# Tuning a minibinder against a response regulator domain

The target is a response regulatory domain-containing protein from Alphaproteobacteria, and the sequence here may be just one domain of it. The site spans helices, strands and loops, mixing aromatic and aliphatic side chains with polar ones.

Target sequence: MQVLIVESSPEIGRLWQRHLERQGMSVSLVAGQDEALQKLQTTAPDLIVLDLVLGDGSAFAIADYANYRHPDTRVIFTTNSSFFSDGSIFQHVANACAFLPKEVDPEDLTAMVEHYGKAAS

Starting binder, 64 residues: SYEEEMRRFLDEYIRLLKEAGSYRETERIMREFLRRAERDFPEEYAEFYEVLVFLQERFSAPFQ

Structure prediction before any mutation:
């Protein structure tokens, strides 16, 4: 399973990467929109873990590009807000499969990635 | 409750965008709601900013 993590916090991103790699996943970690789009030009990940609020760029631009270029790729959004983590905007983003709080236990994130990534593979 | 207020706020925004008749109207609605989100929901403002801008772009596409 190939996973792309788009996360501006290097501490959070590396924590998630280590947990996913322990489960045998191939993981790339990028911090913002430009790196994410460059990666998506050459790679079709099974799943993207995507920070809703990026310090550089737009999460929705990344999701839209992924939907256009890689229609089988699924997206899990992460957010600091419990309001948005309940999926309140889910119906407006075609390739979104979940919204999770950033406080999510890394084991719970891993289970979600395995669940939705199996559907893509 | 605070979450119910945020729900009503977002639902009102989407409803007004659906009813808008021009790009300029969708932009005016977005600017007003960004101001209200910053005032009323400061802890969630970064997320609201991303979501409100995205929805305005989505709903304004037919006018461009």
């Amino acid at each position: 399973m190939q996973v792309l993590i788009v996360e501006s916090s290097p501490e959070i991103g590396r924590l998630w990467q280590r947990h996913l790699e322990r489960q045998g996943m191939s993981v790339s970690l990028v911090a913002g929109q430009d790196e994410a789009l460059q990666k998506l030009q050459t790679t079709a990940p099974d799943l993207i873990v995507l920070d809703l609020v990026l310090g550089d760029g737009s999460a929705f631009a990344i999701a839209d590009y992924a939907n256009y270029r890689h229609p089988d790729t699924r997206v899990i959004f992460t957010t600091n807000s419990s309001f948005f983590s309940d999926g309140s905007i889910f119906q407006h983003v075609a390739n979104a499969c979940a919204f999770l709080p950033k406080e999510v236990d890394p084991e719970d994130l891993t289970a979600m990635v395995e669940h939705y990534g199996k559907a893509a593979s | 409750s605070y979450e119910e207020e945020m729900r009503r706020f977002l639902d009102e925004y989407i409803r007004l965008l659906k009813e808008a008749g021009s790009y300029r109207e969708t932009e005016r609605i977005m600017r007003e709601f960004l101001r209200r989100a910053e005032r009323d929901f400061p802890e969630e403002y970064a997320e609201f900013y991303e979501v409100l801008v995205f929805l305005q772009e989505r709903f304004s596409a037919p006018f461009q």

At the start, the binder's helix 3 lies across target Val53, Phe60, Phe84, Ile89 and His92, while its helix 1 rests on target Phe83. Every structure and binding outcome here is a computational prediction, not a measurement. Each variant is built from and compared with the best design so far, called the reference.

## 1. R7T and L55N

Problem: Binder Arg7, in helix 1, touches target Phe83 and forms a salt bridge with Asp86. Binder Leu55, in helix 3, leans on target His92. What do small polar replacements do?

Solution: The pair is computed to be unfavorable. Thr7 only grazes Phe83, and Asn55 has no lasting contact. Losing the salt bridge, the leucine packing or both could be responsible.

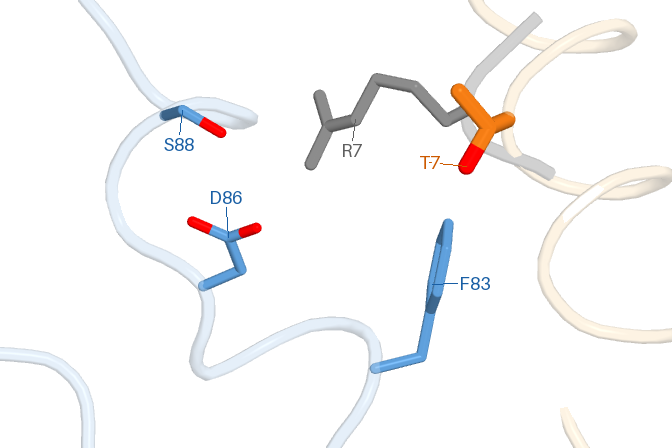
R7T, with the old side chain in gray, the new one in orange, and target Phe83, Asp86 and Ser88 in blue. In every panel, a dashed line is a polar contact in that particular model; the text counts only contacts that most of the models share.

## 2. F54T and L55N

Problem: In helix 3, binder Phe54 sits against target Phe60, His92 and Val93, and its neighbor Leu55 shares His92. What if both become polar?

Solution: Predicted binding is sharply reduced, and the binder cannot be placed reliably. Removing adjacent hydrophobic side chains probably takes away too much of the surface it buries.

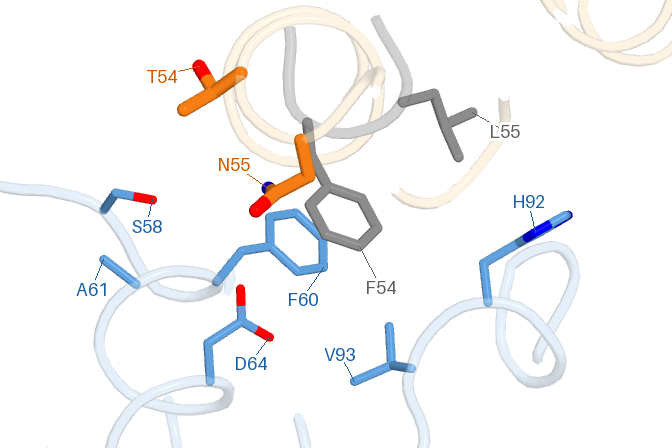
F54T and L55N, overlaid on the earlier pose, near target Phe60, His92 and Val93.

## 3. F54M

Problem: How does methionine compare with the binder's Phe54 ring against target Phe60, His92 and Val93?

Solution: The variant is predicted to bind more tightly and becomes the reference. Met54 keeps Phe60 and His92, and binder Arg7 gains a hydrogen bond to target Ser88. A flexible hydrophobic chain may fit here more easily than a rigid ring.

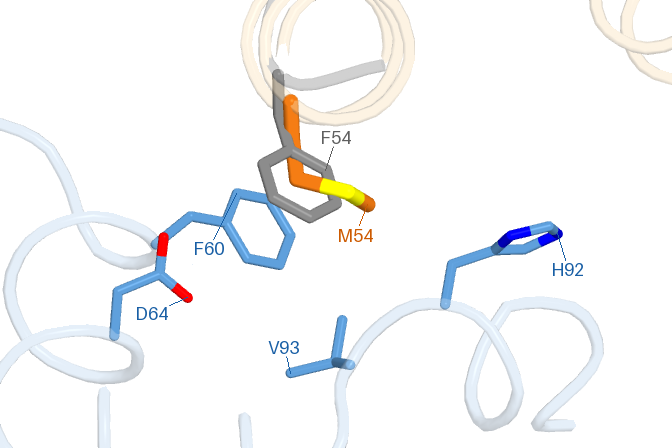
F54M among target Phe60, Asp64, His92 and Val93.

## 4. R8E and M54Y

Problem: Binder Arg8, in helix 1, has no stable target contact, while Met54 meets target Phe60 and His92. What follows from a charge reversal and a tyrosine?

Solution: This variant underperforms in silico. Glu8 stays off the target, and Tyr54 keeps only Phe60. The salt bridge from binder Arg58 to target Asp64 disappears, as does binder Phe59's contact with His92. This fits a preference for flexibility at 54, although R8E may contribute.

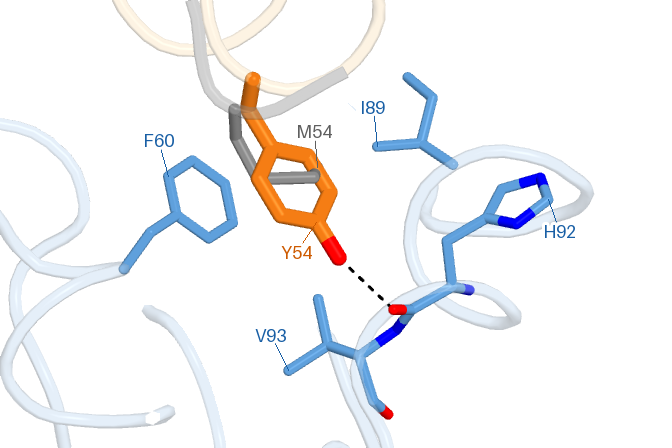
M54Y beside target Phe60, Ile89, His92 and Val93.

## 5. V53K

Problem: Binder Val53 belongs to helix 3 but has no consistent partner on the target. Does lysine make a difference?

Solution: Predicted binding is essentially unchanged, so the reference stays. Lys53 finds no partner either, and its charge presumably sits in solvent.

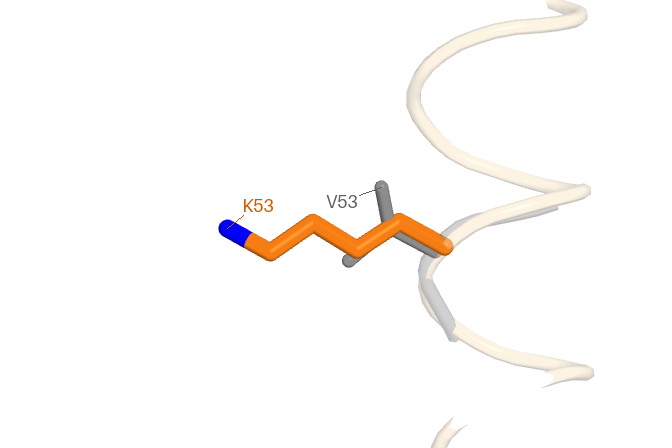
V53K, with no target residue near enough to draw.

## 6. L55V and R58S

Problem: Binder Leu55 touches target His92. Further along helix 3, Arg58 pairs with target Asp64 and hydrogen-bonds to the His92 backbone. What happens when both shrink?

Solution: The variant outperforms the reference in silico, and both mutations carry forward. Val55 contacts target Ile89 and His92, while Ser58 gives up the salt bridge and bonds to the backbone of target His92 and Ala94. Binder Leu10, Ile14 and Glu50 now reach target Ile89, His92 and Leu52 respectively, though some packing on Phe60 and His92 is lost. Smaller side chains may let the binder resettle, but neither mutation can be credited alone.

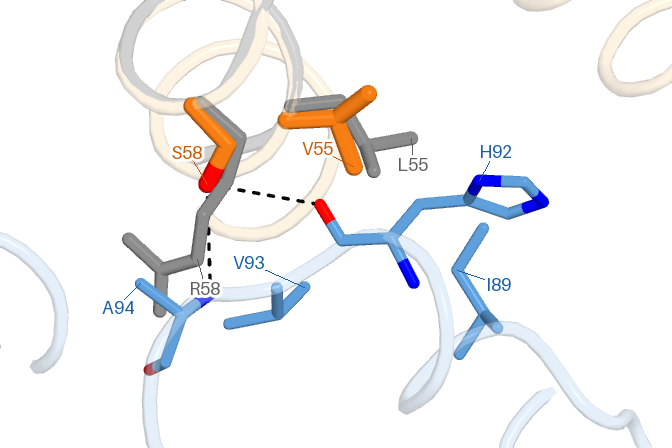
R58S and L55V, with the old binder overlaid on the new pose, near target Ile89, His92, Val93 and Ala94.

## 7. F48W

Problem: Binder Phe48, in helix 3, rests against target Phe84. What does a larger aromatic do?

Solution: The mutation is computed to be about neutral and is not kept. Trp48 spans target Phe83 and Phe84, but binder Leu10, Val51 and Val55 lose target Phe83, Phe99 and Ile89 respectively. Gains and losses seem to cancel.

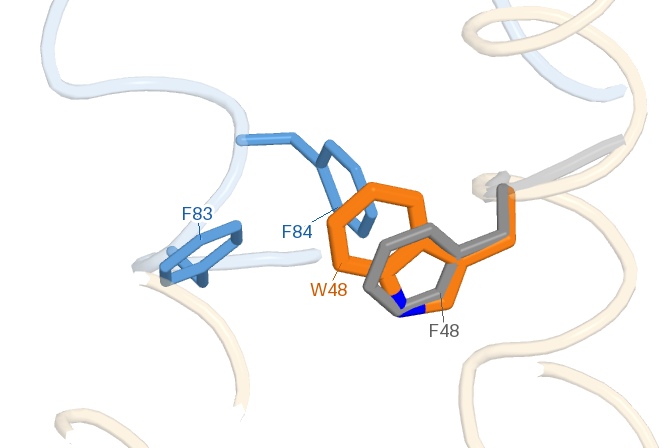
F48W next to target Phe83 and Phe84.

## 8. L10M and V55Y

Problem: Binder Leu10, in helix 1, contacts target Phe83 and Ile89, and binder Val55 contacts Ile89 and His92. How do methionine and tyrosine fare?

Solution: The variant is predicted to bind more weakly. Met10 adds target Phe90, while Tyr55 shifts to Phe90 and Val93 and bonds to the Ile89 backbone. Binder Val51 loses target Ile89 and Phe99, and binder Ser58 loses its bond to Ala94. The bulky ring may disturb the close fit, though its effect is not isolated.

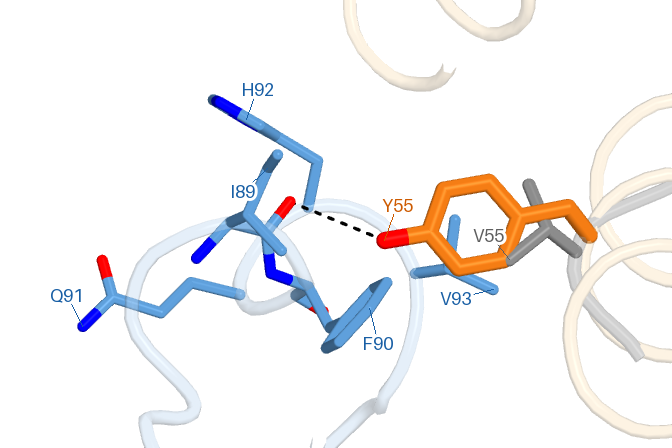
V55Y with target Ile89, Phe90, His92 and Val93.

## 9. R7E and E57W

Problem: Binder Arg7 touches target Phe83. Binder Glu57, in helix 3, lies on target Phe60, close to the like charge of Asp64. What do glutamate at 7 and tryptophan at 57 bring?

Solution: Predicted binding stays about level, and the reference holds. Glu7 still touches Phe83, while Trp57 keeps Phe60 and hydrogen-bonds to Asp64. The repulsion may matter little, or the mutations may offset each other.

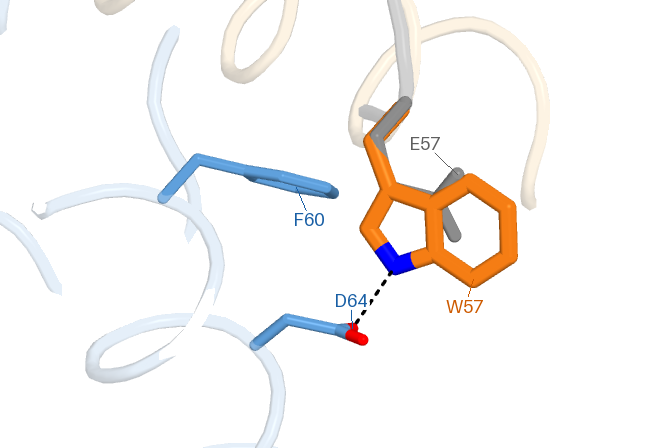
E57W alongside target Phe60 and Asp64.

## 10. E3D and M6I

Problem: In helix 1, binder Glu3 brushes target Phe83 and Met6 packs against it. Do two conservative swaps matter?

Solution: Together they are computed to be strongly unfavorable. Ile6 retains Phe83, but Asp3 loses touch. Despite some new contacts elsewhere, binder Leu10 leaves target Phe83 and Ile89 for Phe84, and binder Glu47 loses target Ser81. Both replacements suit helices less well than the originals, which may shift helix 1.

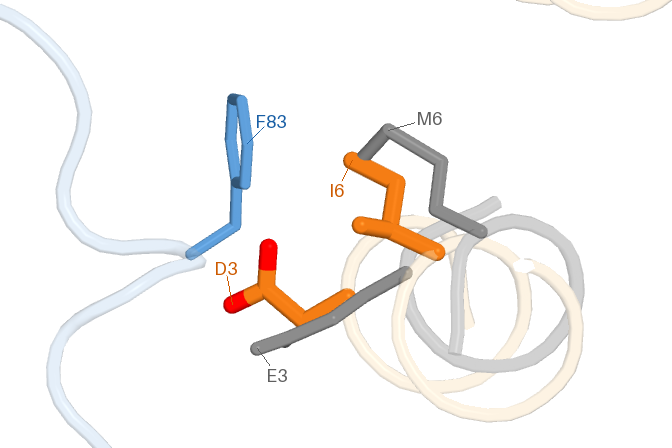
M6I and E3D near target Phe83.

## 11. E3N and F59Y

Problem: Binder Glu3 skims target Phe83, and Phe59, in helix 3, skims target His92. What changes with asparagine and tyrosine?

Solution: The variant roughly ties the reference in silico and is set aside. Asn3 remains marginal, while Tyr59 packs against His92 and hydrogen-bonds to it. That gain may be offset as binder Val55 loses target Ile89 and binder Ser58 loses the His92 backbone.

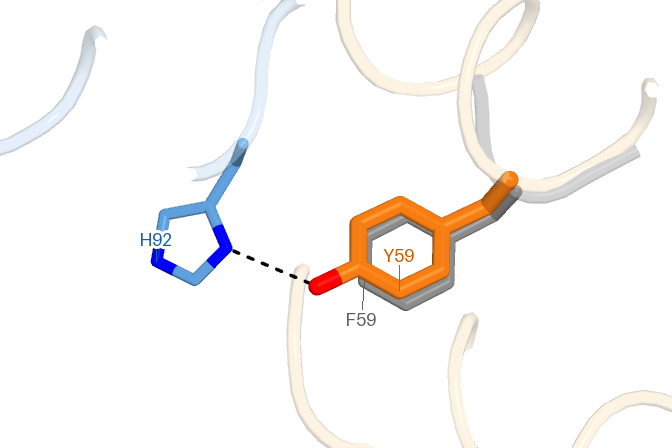
F59Y beside target His92.

## 12. F48V

Problem: Binder Phe48 meets target Phe84. What happens with a small, branched side chain instead?

Solution: Predicted binding is greatly reduced. Val48 hardly reaches Phe84, and other contacts rearrange, with binder Leu10 losing target Phe83 and Ile89. Since tryptophan is tolerated, this position appears to need bulk, perhaps specifically a ring.

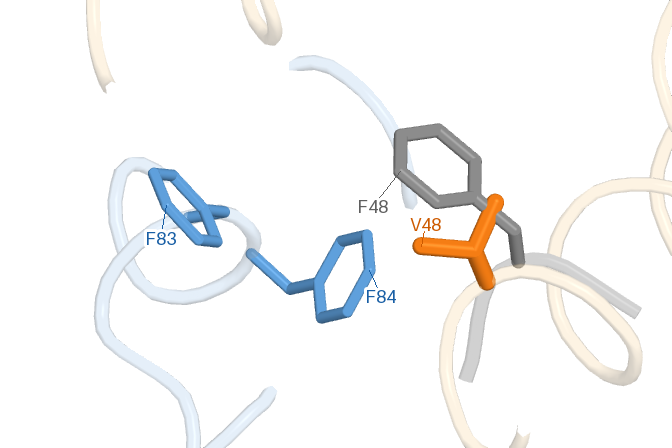
F48V with target Phe83 and Phe84.

## 13. A46E and S58K

Problem: Binder Ala46, in helix 3, touches target Val53, and binder Ser58 bonds to the backbone of target His92 and Ala94. How do long, charged replacements compare?

Solution: There is no clear change in predicted binding, and neither is kept. Glu46 still meets target Val53. Lys58 bonds to the backbone of target Gln91 and lies along His92 and Val93, plausibly replacing what serine provides.

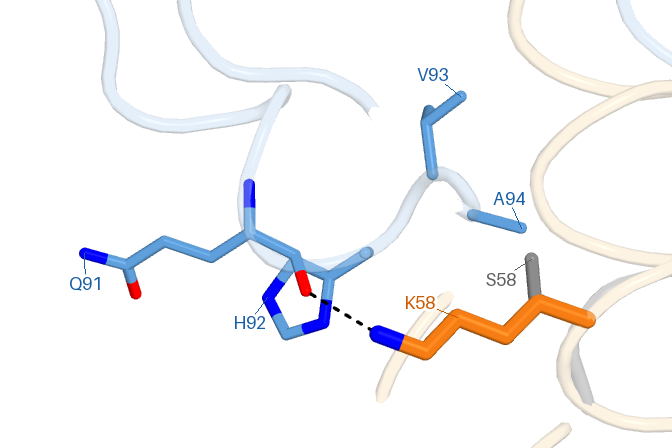
S58K near target Gln91, His92, Val93 and Ala94.

## 14. E50M and E57R

Problem: Binder Glu50, in helix 3, contacts target Leu52 and hydrogen-bonds to target Ser58 and the backbone of Ala59 and Phe60. Binder Glu57 lies on Phe60 near target Asp64. What do methionine and arginine do?

Solution: The variant underperforms badly in silico, with no dependable binding arrangement. Methionine cannot reproduce the carboxylate's hydrogen bonds, which is the likelier cause given that tryptophan at 57 is tolerated in variant 9. Arginine may still contribute.

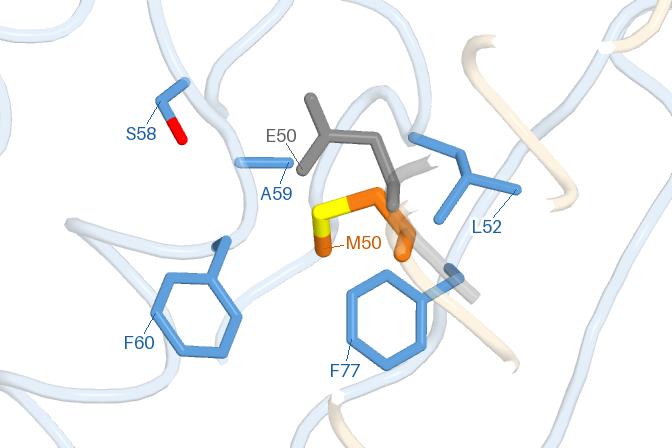
E50M among target Leu52, Ser58, Ala59 and Phe60.

## 15. G21R and V53K

Problem: Binder Gly21 sits in a loop without a regular target contact, and binder Val53 now touches target Phe60. What is the effect of making both positive?

Solution: Predicted binding is improved, making this the new reference. Arg21 stays off the target and Lys53 lies against Phe60, so the contacts do not explain the gain. V53K is neutral in variant 5, but position 53 is off the target there, so either mutation could matter now.

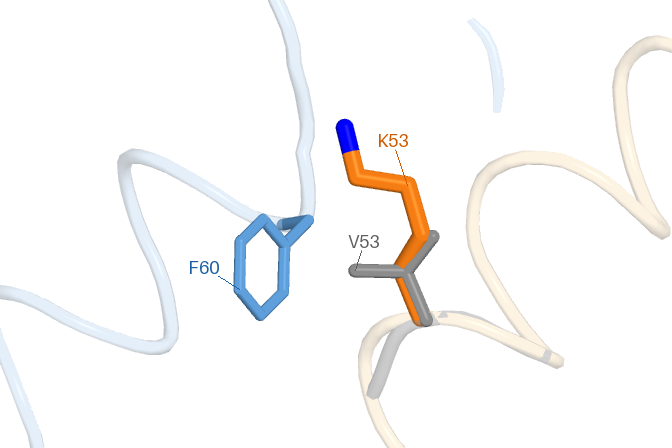
V53K next to target Phe60.

## 16. I14Y

Problem: Binder Ile14, in helix 1, rests on target His92. How does an aromatic ring compare?

Solution: The variant is predicted to bind about as tightly, and the reference stands. Tyr14 keeps His92, while binder Glu44 gains packing on target Phe84 and binder Val55 loses Ile89. Either side chain seems able to cover the histidine.

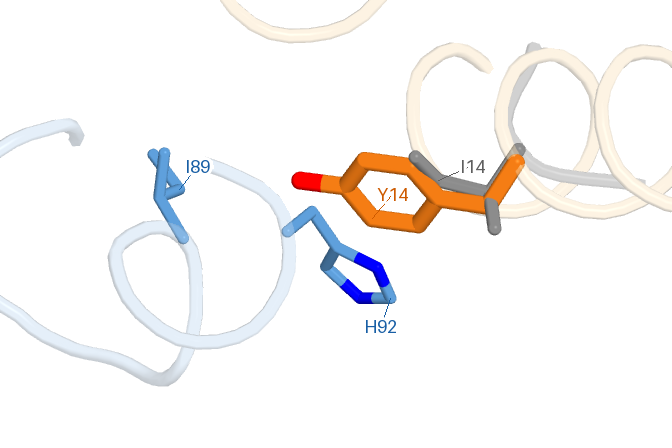
I14Y with target Ile89 and His92.

## 17. E44L

Problem: Binder Glu44, in helix 3, makes only glancing contact with target Phe84. What if it becomes hydrophobic?

Solution: The mutation is computed to be highly unfavorable, and no convincing complex emerges. So slight a contact does not explain this. A charged residue at the rim may help define which face of the helix meets the target.

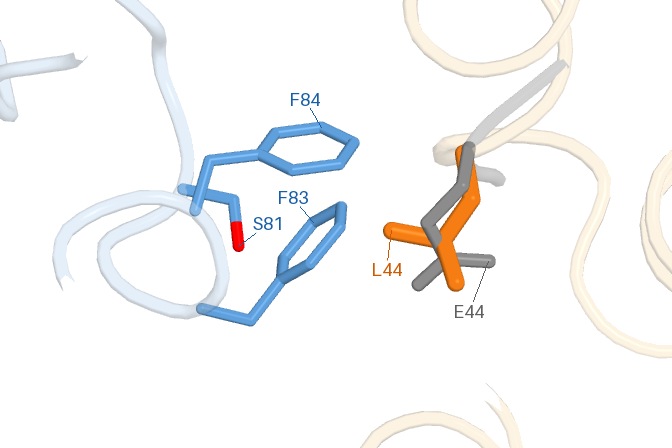
E44L near target Ser81, Phe83 and Phe84.

## 18. E44L and V55N

Problem: Binder Glu44 grazes target Phe84, and binder Val55 sits against target Ile89 and His92. How does leucine at 44 behave alongside asparagine at 55?

Solution: The pair is predicted to bind far more weakly, and its placement is uncertain. E44L does this alone, so the cost of a polar residue at 55 cannot be separated out.

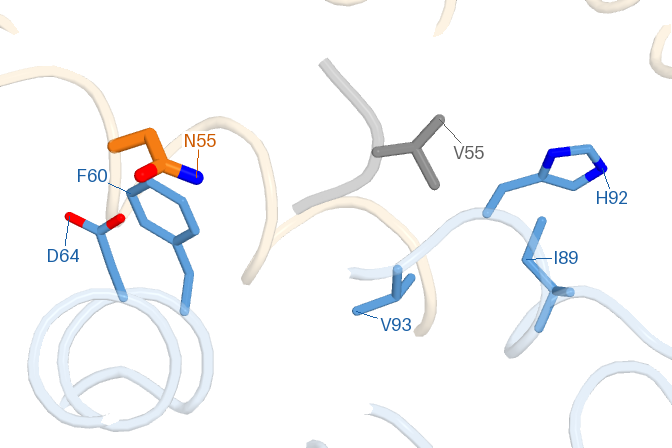
V55N, overlaid on the earlier pose, near target Ile89, His92 and Val93.

## What this target wants from a binder

The best design is variant 15, which carries G21R, V53K, F54M, L55V and R58S. It far outperforms the start in silico, and its interface is predicted with confidence.

Final sequence: SYEEEMRRFLDEYIRLLKEARSYRETERIMREFLRRAERDFPEEYAEFYEVLKMVQESFSAPFQ

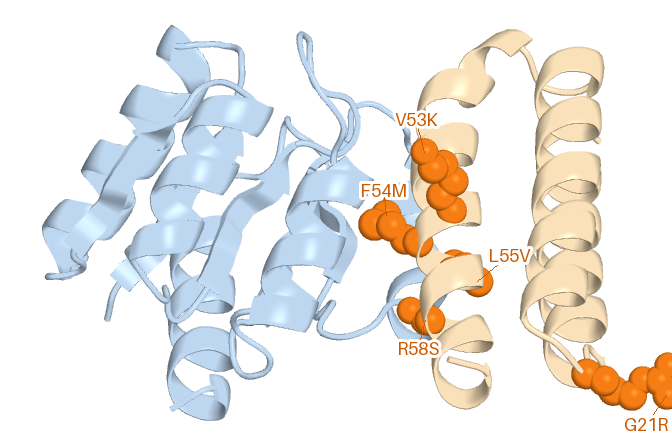
The final complex, with the target in pale blue, the binder in pale orange and side chains that differ from the start as orange spheres.

The predictions favor a hydrophobic face on binder helix 3: a large aromatic at 48 against target Phe84, Val51 against target Leu52, Phe84, Ile89 and Phe99, and a flexible methionine at 54 against target Phe60, Phe77 and Val93. A compact valine at 55 does well together with a residue at 58 that bonds to the target backbone. From helix 1, binder Met6, Leu10 and Ile14 cover target Phe83, Ile89 and His92.

They also favor keeping binder Glu50, whose carboxylate engages target Ser58 and the neighboring backbone, and Glu44 at the rim. Binder Arg21 and Lys53 are favored as a pair, for unclear reasons.

The clearest things to avoid in the binder, by these predictions, are a small side chain at 48 and leucine at 44. Paired mutations also argue against small polar residues or tyrosine at 54 and 55, and against combining Asp3 with Ile6.